Side-chain replacements in a minibinder against a putative secreted tick protein

The target is a putative secreted protein from Ixodidae: MRRQRLSLHLLLLNFLTEHLDGEVQKCKELLPDLSGKKDKVAAVGLRYGLRCAREVDPDISIPDIRERRCKTNDPQDFPRKFYQCWNRLLDTDELLTRVGFSGEELESFRAAAKCVNNVIEKTFDEQ

The starting binder is: MDDLDDINPIEDFKAFLKYLVDKFKKSKKKGGTSKDAQKFFLSVIAFAALIDDELKEFLKELLQ

Co-folded model of the target and the binder:
Amino acid sequence: MRRQRLSLHLLLLNFLTEHLDGEVQKCKELLPDLSGKKDKVAAVGLRYGLRCAREVDPDISIPDIRERRCKTNDPQDFPRKFYQCWNRLLDTDELLTRVGFSGEELESFRAAAKCVNNVIEKTFDEQ
Amino acid sequence: MDDLDDINPIEDFKAFLKYLVDKFKKSKKKGGTSKDAQKFFLSVIAFAALIDDELKEFLKELLQ
Repeated sequence: MRRQRLSLHLLLLNFLTEHLDGEVQKCKELLPDLSGKKDKVAAVGLRYGLRCAREVDPDISIPDIRERRCKTNDPQDFPRKFYQCWNRLLDTDELLTRVGFSGEELESFRAAAKCVNNVIEKTFDEQ
Repeated sequence: MDDLDDINPIEDFKAFLKYLVDKFKKSKKKGGTSKDAQKFFLSVIAFAALIDDELKEFLKELLQ
């Protein structure tokens, strides 16, 4: 066996890479065809991300994010509140319907998003 | 005000991912990494990886 020195950095990277390249890739099979829609989906994701960040840090703006400016200390509970808000918006918010999906395509996209959420929940529930 | 009127969706989403990495690092410094911190970080990066392979590869480089 070749002995490899493991840094904390490498352990975190291996953890994230395993989920991105494994279980999340299976969830992509549920996606509708995204050809021509990726910019709109990314824009919706950004709007949801900004709304959820602002529930906890109300002064955050896109220019602040672009320049990586920190305006305030992060409140306690930022990760939990963001995660709950993010999943709620992906599952229910109407802005996602404006991407141009049919009703069946929207259902498929939300199924893919729920598939990802289940991977995350299962990973942390088994600990 | 909705400041999303003047966005570049992919580039601004990359900027948002960098912002979330900073939040993850701050959460880690305040008492280690909690399940909630890992979940929020993973939920947004998994969304990016779900919709665009370029964003997935950007994330892998960002996390090195």

Every structure and outcome here is a computed prediction, with no laboratory measurement behind it.

1. How does changing methionine 1 to tyrosine and leucine 50 to alanine affect predicted affinity, when Met1 has no lasting contact and Leu50 meets the target's Cys27, Lys28, Leu31, Ala112 and Val116? It probably changes little, so the starting design remains the reference. Tyr1 finds no partner and Ala50 only grazes the target's Lys28 and Leu31, suggesting that leucine's bulk is dispensable.

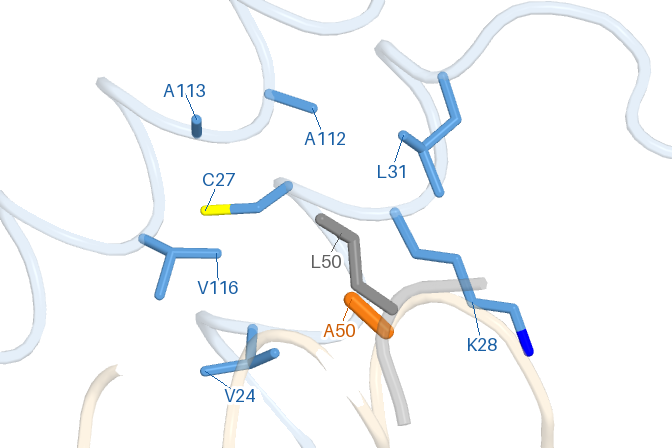
Leucine 50 to alanine near the target's Lys28, Leu31 and Val116, with the old side chain gray, the new one orange and target residues blue. The close-ups each come from a single predicted structure, whose polar contacts are dashed; only those that persist from model to model count as bonds in the text.

2. Is binding preserved, improved or reduced by leucine 4 to serine and isoleucine 51 to alanine? Leu4 rests against the target's Leu46 and Arg47, and Ile51 against its Val41, Ala42 and Phe109. Reduced, in the prediction. Ser4 disengages and Ala51 merely brushes the target's Leu34 and Lys38. Lost hydrophobic contact at either site could be responsible.

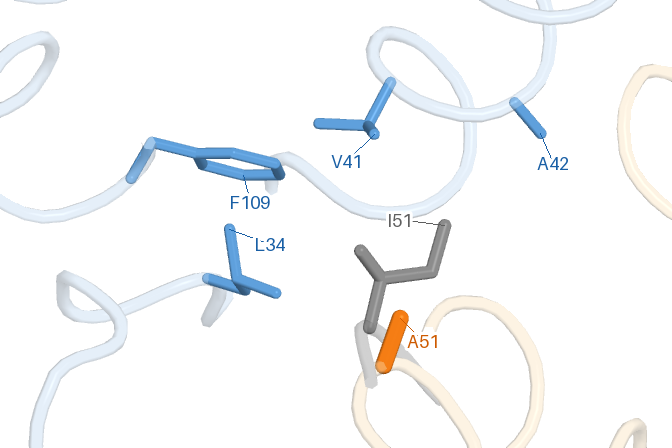
Isoleucine 51 to alanine beside the target's Val41, Ala42 and Phe109.

3. Could leucine 20 to isoleucine and leucine 63 to valine tighten the hold, given that these residues touch the target's Phe82 and Leu16, respectively? No, the modelled hold stays similar. Both contacts survive, and Val63 adds the target's His9 and Leu12, hydrogen-bonding to the histidine through its backbone. These similar hydrophobic side chains seem able to substitute.

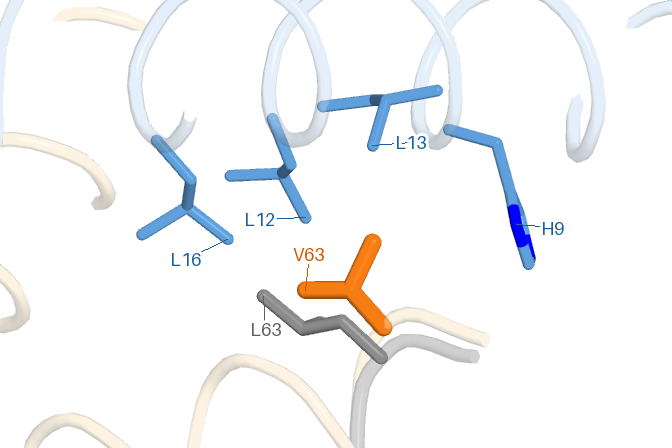
Leucine 63 to valine near the target's His9, Leu12 and Leu16.

4. What would you expect from phenylalanine 13 to valine and serine 43 to phenylalanine? Phe13 lies over the target's Gly45 and Leu46, and Ser43 beside its Tyr83. Expect roughly unchanged binding. Val13 touches the target's Ala42 instead, while Phe43 reaches its Tyr83, Trp86, Leu90 and Ile120. Gaining one ring may offset losing the other.

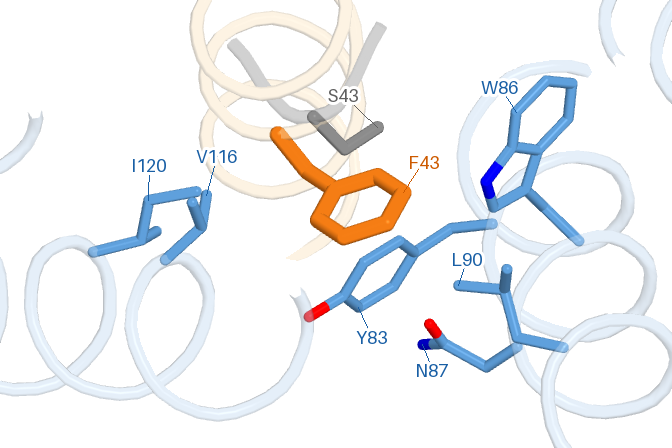
Serine 43 to phenylalanine among the target's Tyr83, Trp86, Leu90 and Ile120.

5. Does a variant with aspartate 36 to glutamate and leucine 50 to isoleucine hold more tightly? Asp36 adjoins the target's Pro79 and Arg80, and Leu50 spans its Leu31 and Val116 patch. Seemingly not; the predicted grip stays similar. Glu36 turns to the target's Tyr83, and Ile50 trades its Ala112 and Val116 for Val24. Position 50 again looks accommodating.

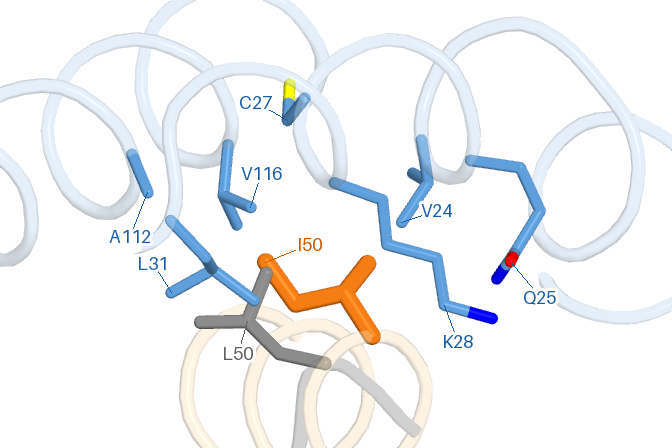
Leucine 50 to isoleucine near the target's Val24, Leu31 and Val116.

6. How do lysine 23 to glutamine and alanine 37 to glutamine change affinity, when Lys23 forms salt bridges with the target's Asp57 and Asp74 and Ala37 touches its Pro79? Predicted affinity hardly moves. Gln37 keeps that contact, while uncharged Gln23 lies against the target's Cys70 and Phe78. A new hydrogen bond from the binder's Tyr19 to Asp57 may compensate for the lost bridges.

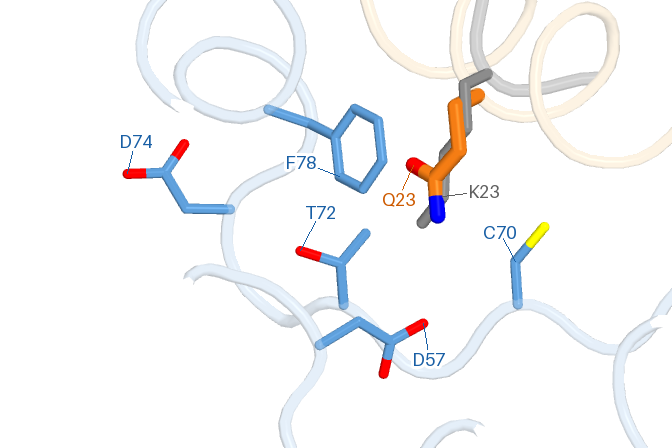
Lysine 23 to glutamine near the target's Asp57, Asp74 and Phe78.

7. Is binding preserved, improved or reduced after leucine 4 to alanine and aspartate 12 to alanine? Leu4 covers the target's Leu46 and Arg47, and Asp12 pairs with its Arg66. It is predicted to be reduced. Both alanines make only glancing contact, and the salt bridge disappears. Sharing this setback with variant 2 implicates Leu4, although neither variant isolates it.

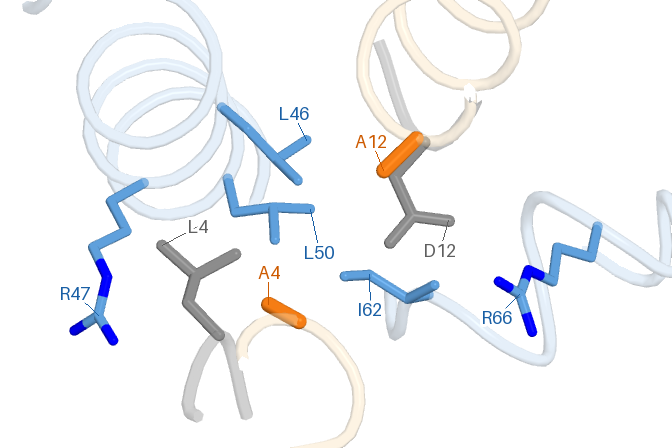
Leucine 4 to alanine and aspartate 12 to alanine near the target's Leu46, Arg47 and Arg66.

8. Could aspartate 36 to glutamine and lysine 56 to glutamine give a tighter hold, with Asp36 beside the target's Pro79 and Arg80 and Lys56 bridging to its Asp21? No, the computed hold is much the same. Gln36 meets the target's Tyr83, while Gln56 touches its Leu20 and hydrogen-bonds to its Lys28, perhaps making up for the lost charge pair.

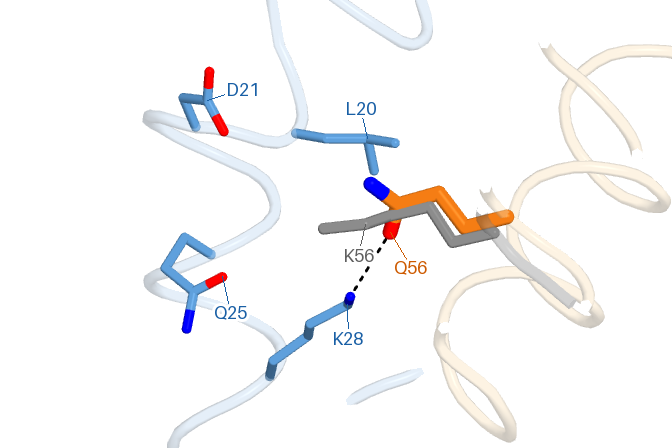
Lysine 56 to glutamine near the target's Leu20, Asp21 and Lys28.

9. What would you expect from glutamine 38 to isoleucine and isoleucine 45 to leucine, where Gln38 meets the target's Phe124 and Ile45 skims its Leu16? Expect about the same binding. Ile38 adds the target's Leu8 and Leu11, and Leu45 just reaches its Leu12. The contacts do not explain why the extra hydrophobic packing brings no gain.

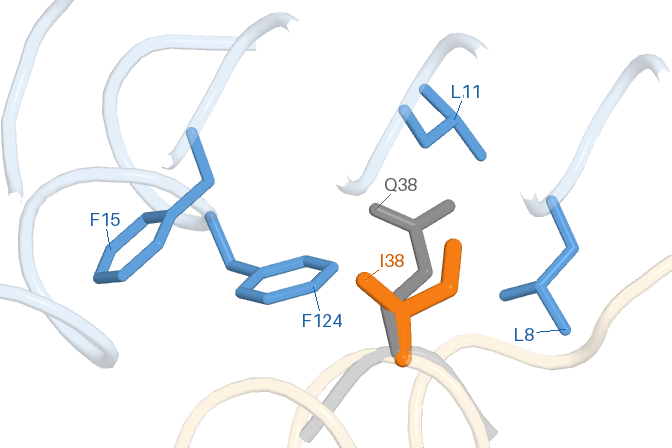
Glutamine 38 to isoleucine near the target's Leu8, Leu11 and Phe124.

10. Does a variant with phenylalanine 40 to methionine and isoleucine 45 to methionine hold more tightly? Phe40 sits among the target's Phe78, Pro79, Phe82 and Tyr83, while Ile45 hardly reaches its Leu16. Seemingly yes, by prediction, and this becomes the reference. Met40 gives up only Tyr83, and Met45 settles against Leu16. Flexible, unbranched methionine may fit these hydrophobic surfaces better, though neither replacement can claim the gain alone.

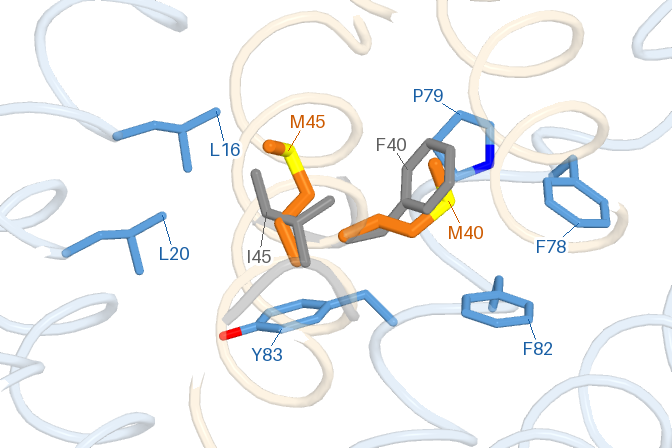
Phenylalanine 40 to methionine and isoleucine 45 to methionine near the target's Leu16, Phe78 and Phe82.

11. How do phenylalanine 47 to serine and leucine 50 to valine change affinity? Phe47 nestles among the target's Gly45, Trp86, Leu90 and Phe109, and Leu50 contacts its Lys28, Leu31, Ala112 and Val116. They probably lower it, the model indicates. Ser47 only grazes Val116, while Val50 touches the target's Val24, Lys28 and Leu31. Since position 50 tolerated alanine and isoleucine, emptying the ring's hydrophobic pocket is the likelier cause.

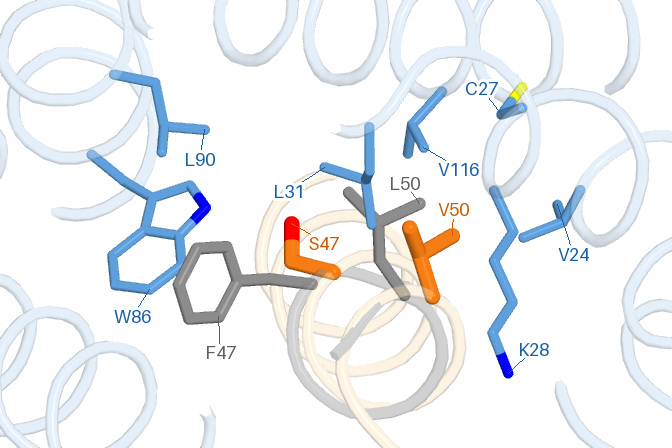
Phenylalanine 47 to serine and leucine 50 to valine near the target's Leu31, Trp86 and Leu90.

12. Is binding preserved, improved or reduced by aspartate 3 to glutamate and lysine 35 to asparagine, when Asp3 pairs with the target's Arg54 and Lys35 leans on its Phe124? Preserved, as modelled. Both interactions persist, which may explain the result, and Glu3 also touches the target's Ile62 and hydrogen-bonds to its backbone.

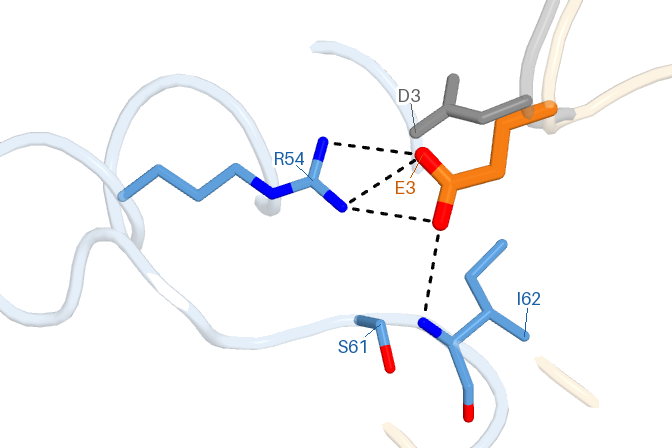
Aspartate 3 to glutamate near the target's Arg54 and Ile62.

13. Could lysine 29 to glutamate and alanine 49 to methionine tighten the hold, when Lys29 has no steady partner and Ala49 touches the target's Leu20? Yes, a tighter hold is predicted, and both carry forward into the new reference. Glu29 stays free and Met49 lies along the target's Asp21. The binder's Phe24 and Lys25 also pick up the target's His9, Leu13 and Leu10, so a better fit along that helix may contribute, though which replacement drives it is unclear.

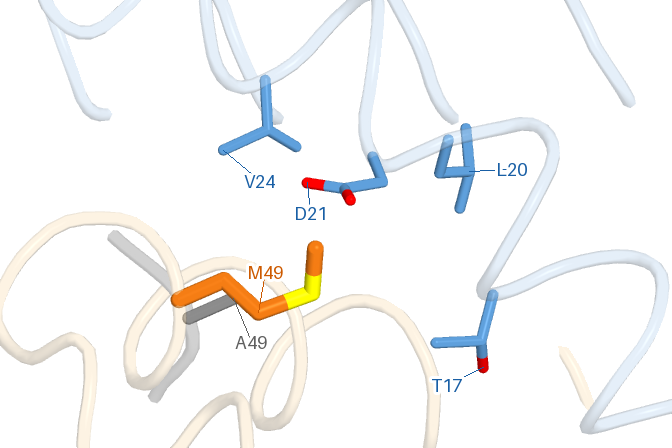
Alanine 49 to methionine near the target's Leu20 and Asp21.

14. What would you expect from serine 27 to alanine and methionine 45 to arginine? Ser27 hydrogen-bonds to the target's backbone at Pro75 and Gln76 and touches its Pro79, while Met45 now meets its Thr17. Expect little change in binding. Ala27 keeps only Pro79, while Arg45 retains Thr17 and adds a salt bridge to the target's Asp21, possibly balancing the lost hydrogen bonds.

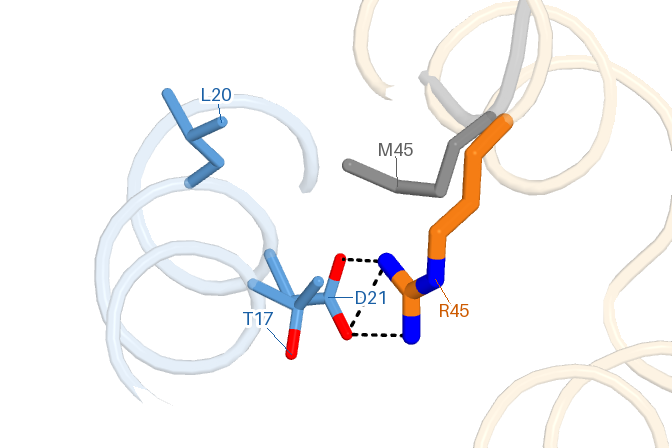
Methionine 45 to arginine near the target's Thr17 and Asp21.

15. Does a variant with lysine 18 to glutamate and leucine 63 to proline hold more tightly, given that Lys18 adjoins the target's Arg68 and Leu63 its Leu13, Asn14 and Thr17? Seemingly not; the modelled grip is similar. Glu18 forms a salt bridge with Arg68, while Pro63 swaps leucine's contacts for a backbone hydrogen bond to the target's His9. Better charge matching may offset the lost packing.

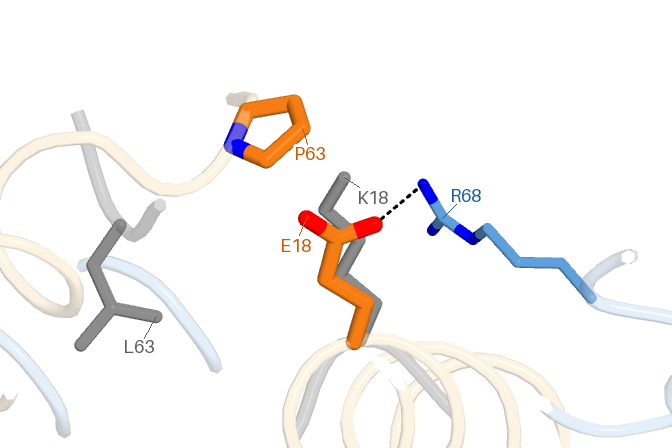
Lysine 18 to glutamate and leucine 63 to proline, with the target's Arg68 drawn and the old binder overlaid on the new pose.

16. How do lysine 56 to arginine and leucine 59 to valine change affinity, when Lys56 pairs with the target's Asp21 and Leu59 lacks a steady contact? They are predicted to raise it, making this the reference. Arg56 keeps the bridge and reaches the target's Gln25, while Val59 brushes its Thr17. Arginine's longer reach may help, but the replacements are not tested separately.

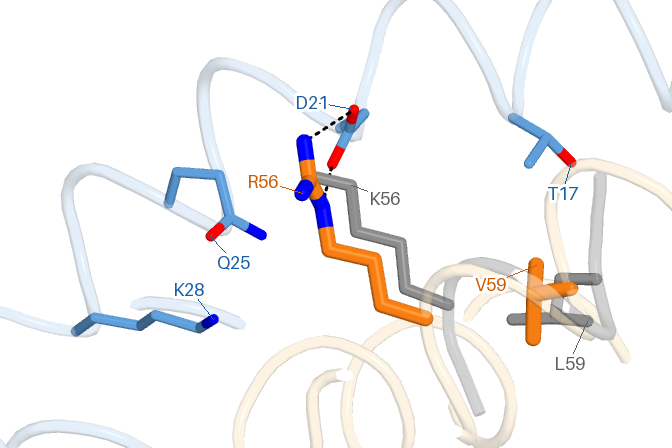
Lysine 56 to arginine and leucine 59 to valine near the target's Thr17, Asp21 and Gln25.

17. Is binding preserved, improved or reduced by lysine 28 to alanine and leucine 63 to proline? The binder's Lys28 touches the target's His9, and Leu63 its Leu13 and Asn14. Reduced, according to the prediction. Those contacts all survive and Pro63 adds the target's Thr17, so they offer no explanation. Elsewhere, the binder's Lys23 loses its bridge to the target's Asp57. Proline's earlier tolerance casts suspicion on Ala28, but the reference has since changed.

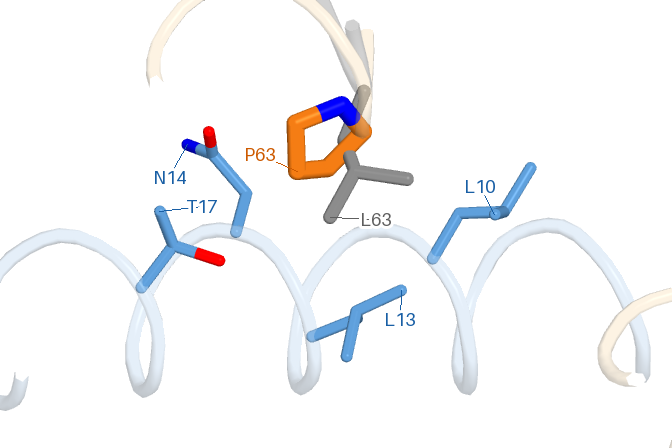
Leucine 63 to proline near the target's Leu13, Asn14 and Thr17.

The best design is variant 16, which carries Glu29, Met40, Met45, Met49, Arg56 and Val59 and is predicted to bind far better than the start: MDDLDDINPIEDFKAFLKYLVDKFKKSKEKGGTSKDAQKMFLSVMAFAMLIDDELREFVKELLQ

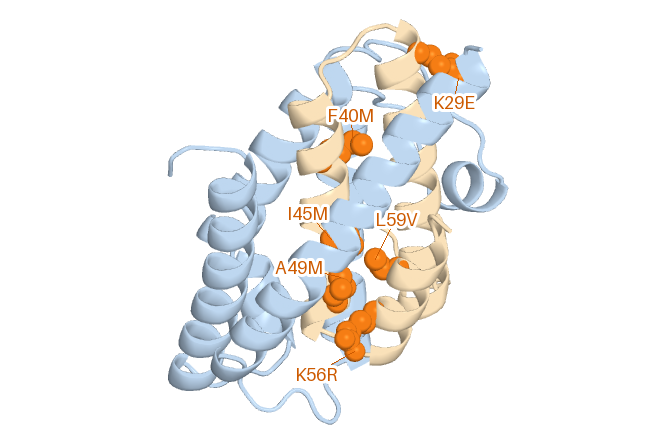
The final complex, with the target pale blue, the binder pale orange and side chains that differ from the start as orange spheres.

The predictions favor a hydrophobic core on the binder's first two helices. Phe47 and Ile51 fill the surface around the target's Val41, Trp86 and Phe109, while Phe16, Tyr19, Leu20 and Met40 cover its Ile65, Phe78 and Phe82 region. Along the target's Leu13 to Gln25 stretch, they favor long, flexible side chains at binder positions 45, 49 and 56. Complementary charges line the edges: the binder's Asp12 and Asp22 face the target's Arg66 and Arg68, and its Arg56 and Lys60 face Asp21.

Binder positions 36 and 50 appear forgiving, and added contacts alone do not ensure a predicted gain. The predictions argue against small side chains at Phe47, Ile51, Leu4 and Asp12, and more tentatively at the binder's Lys28, although each of these warnings comes from a paired replacement.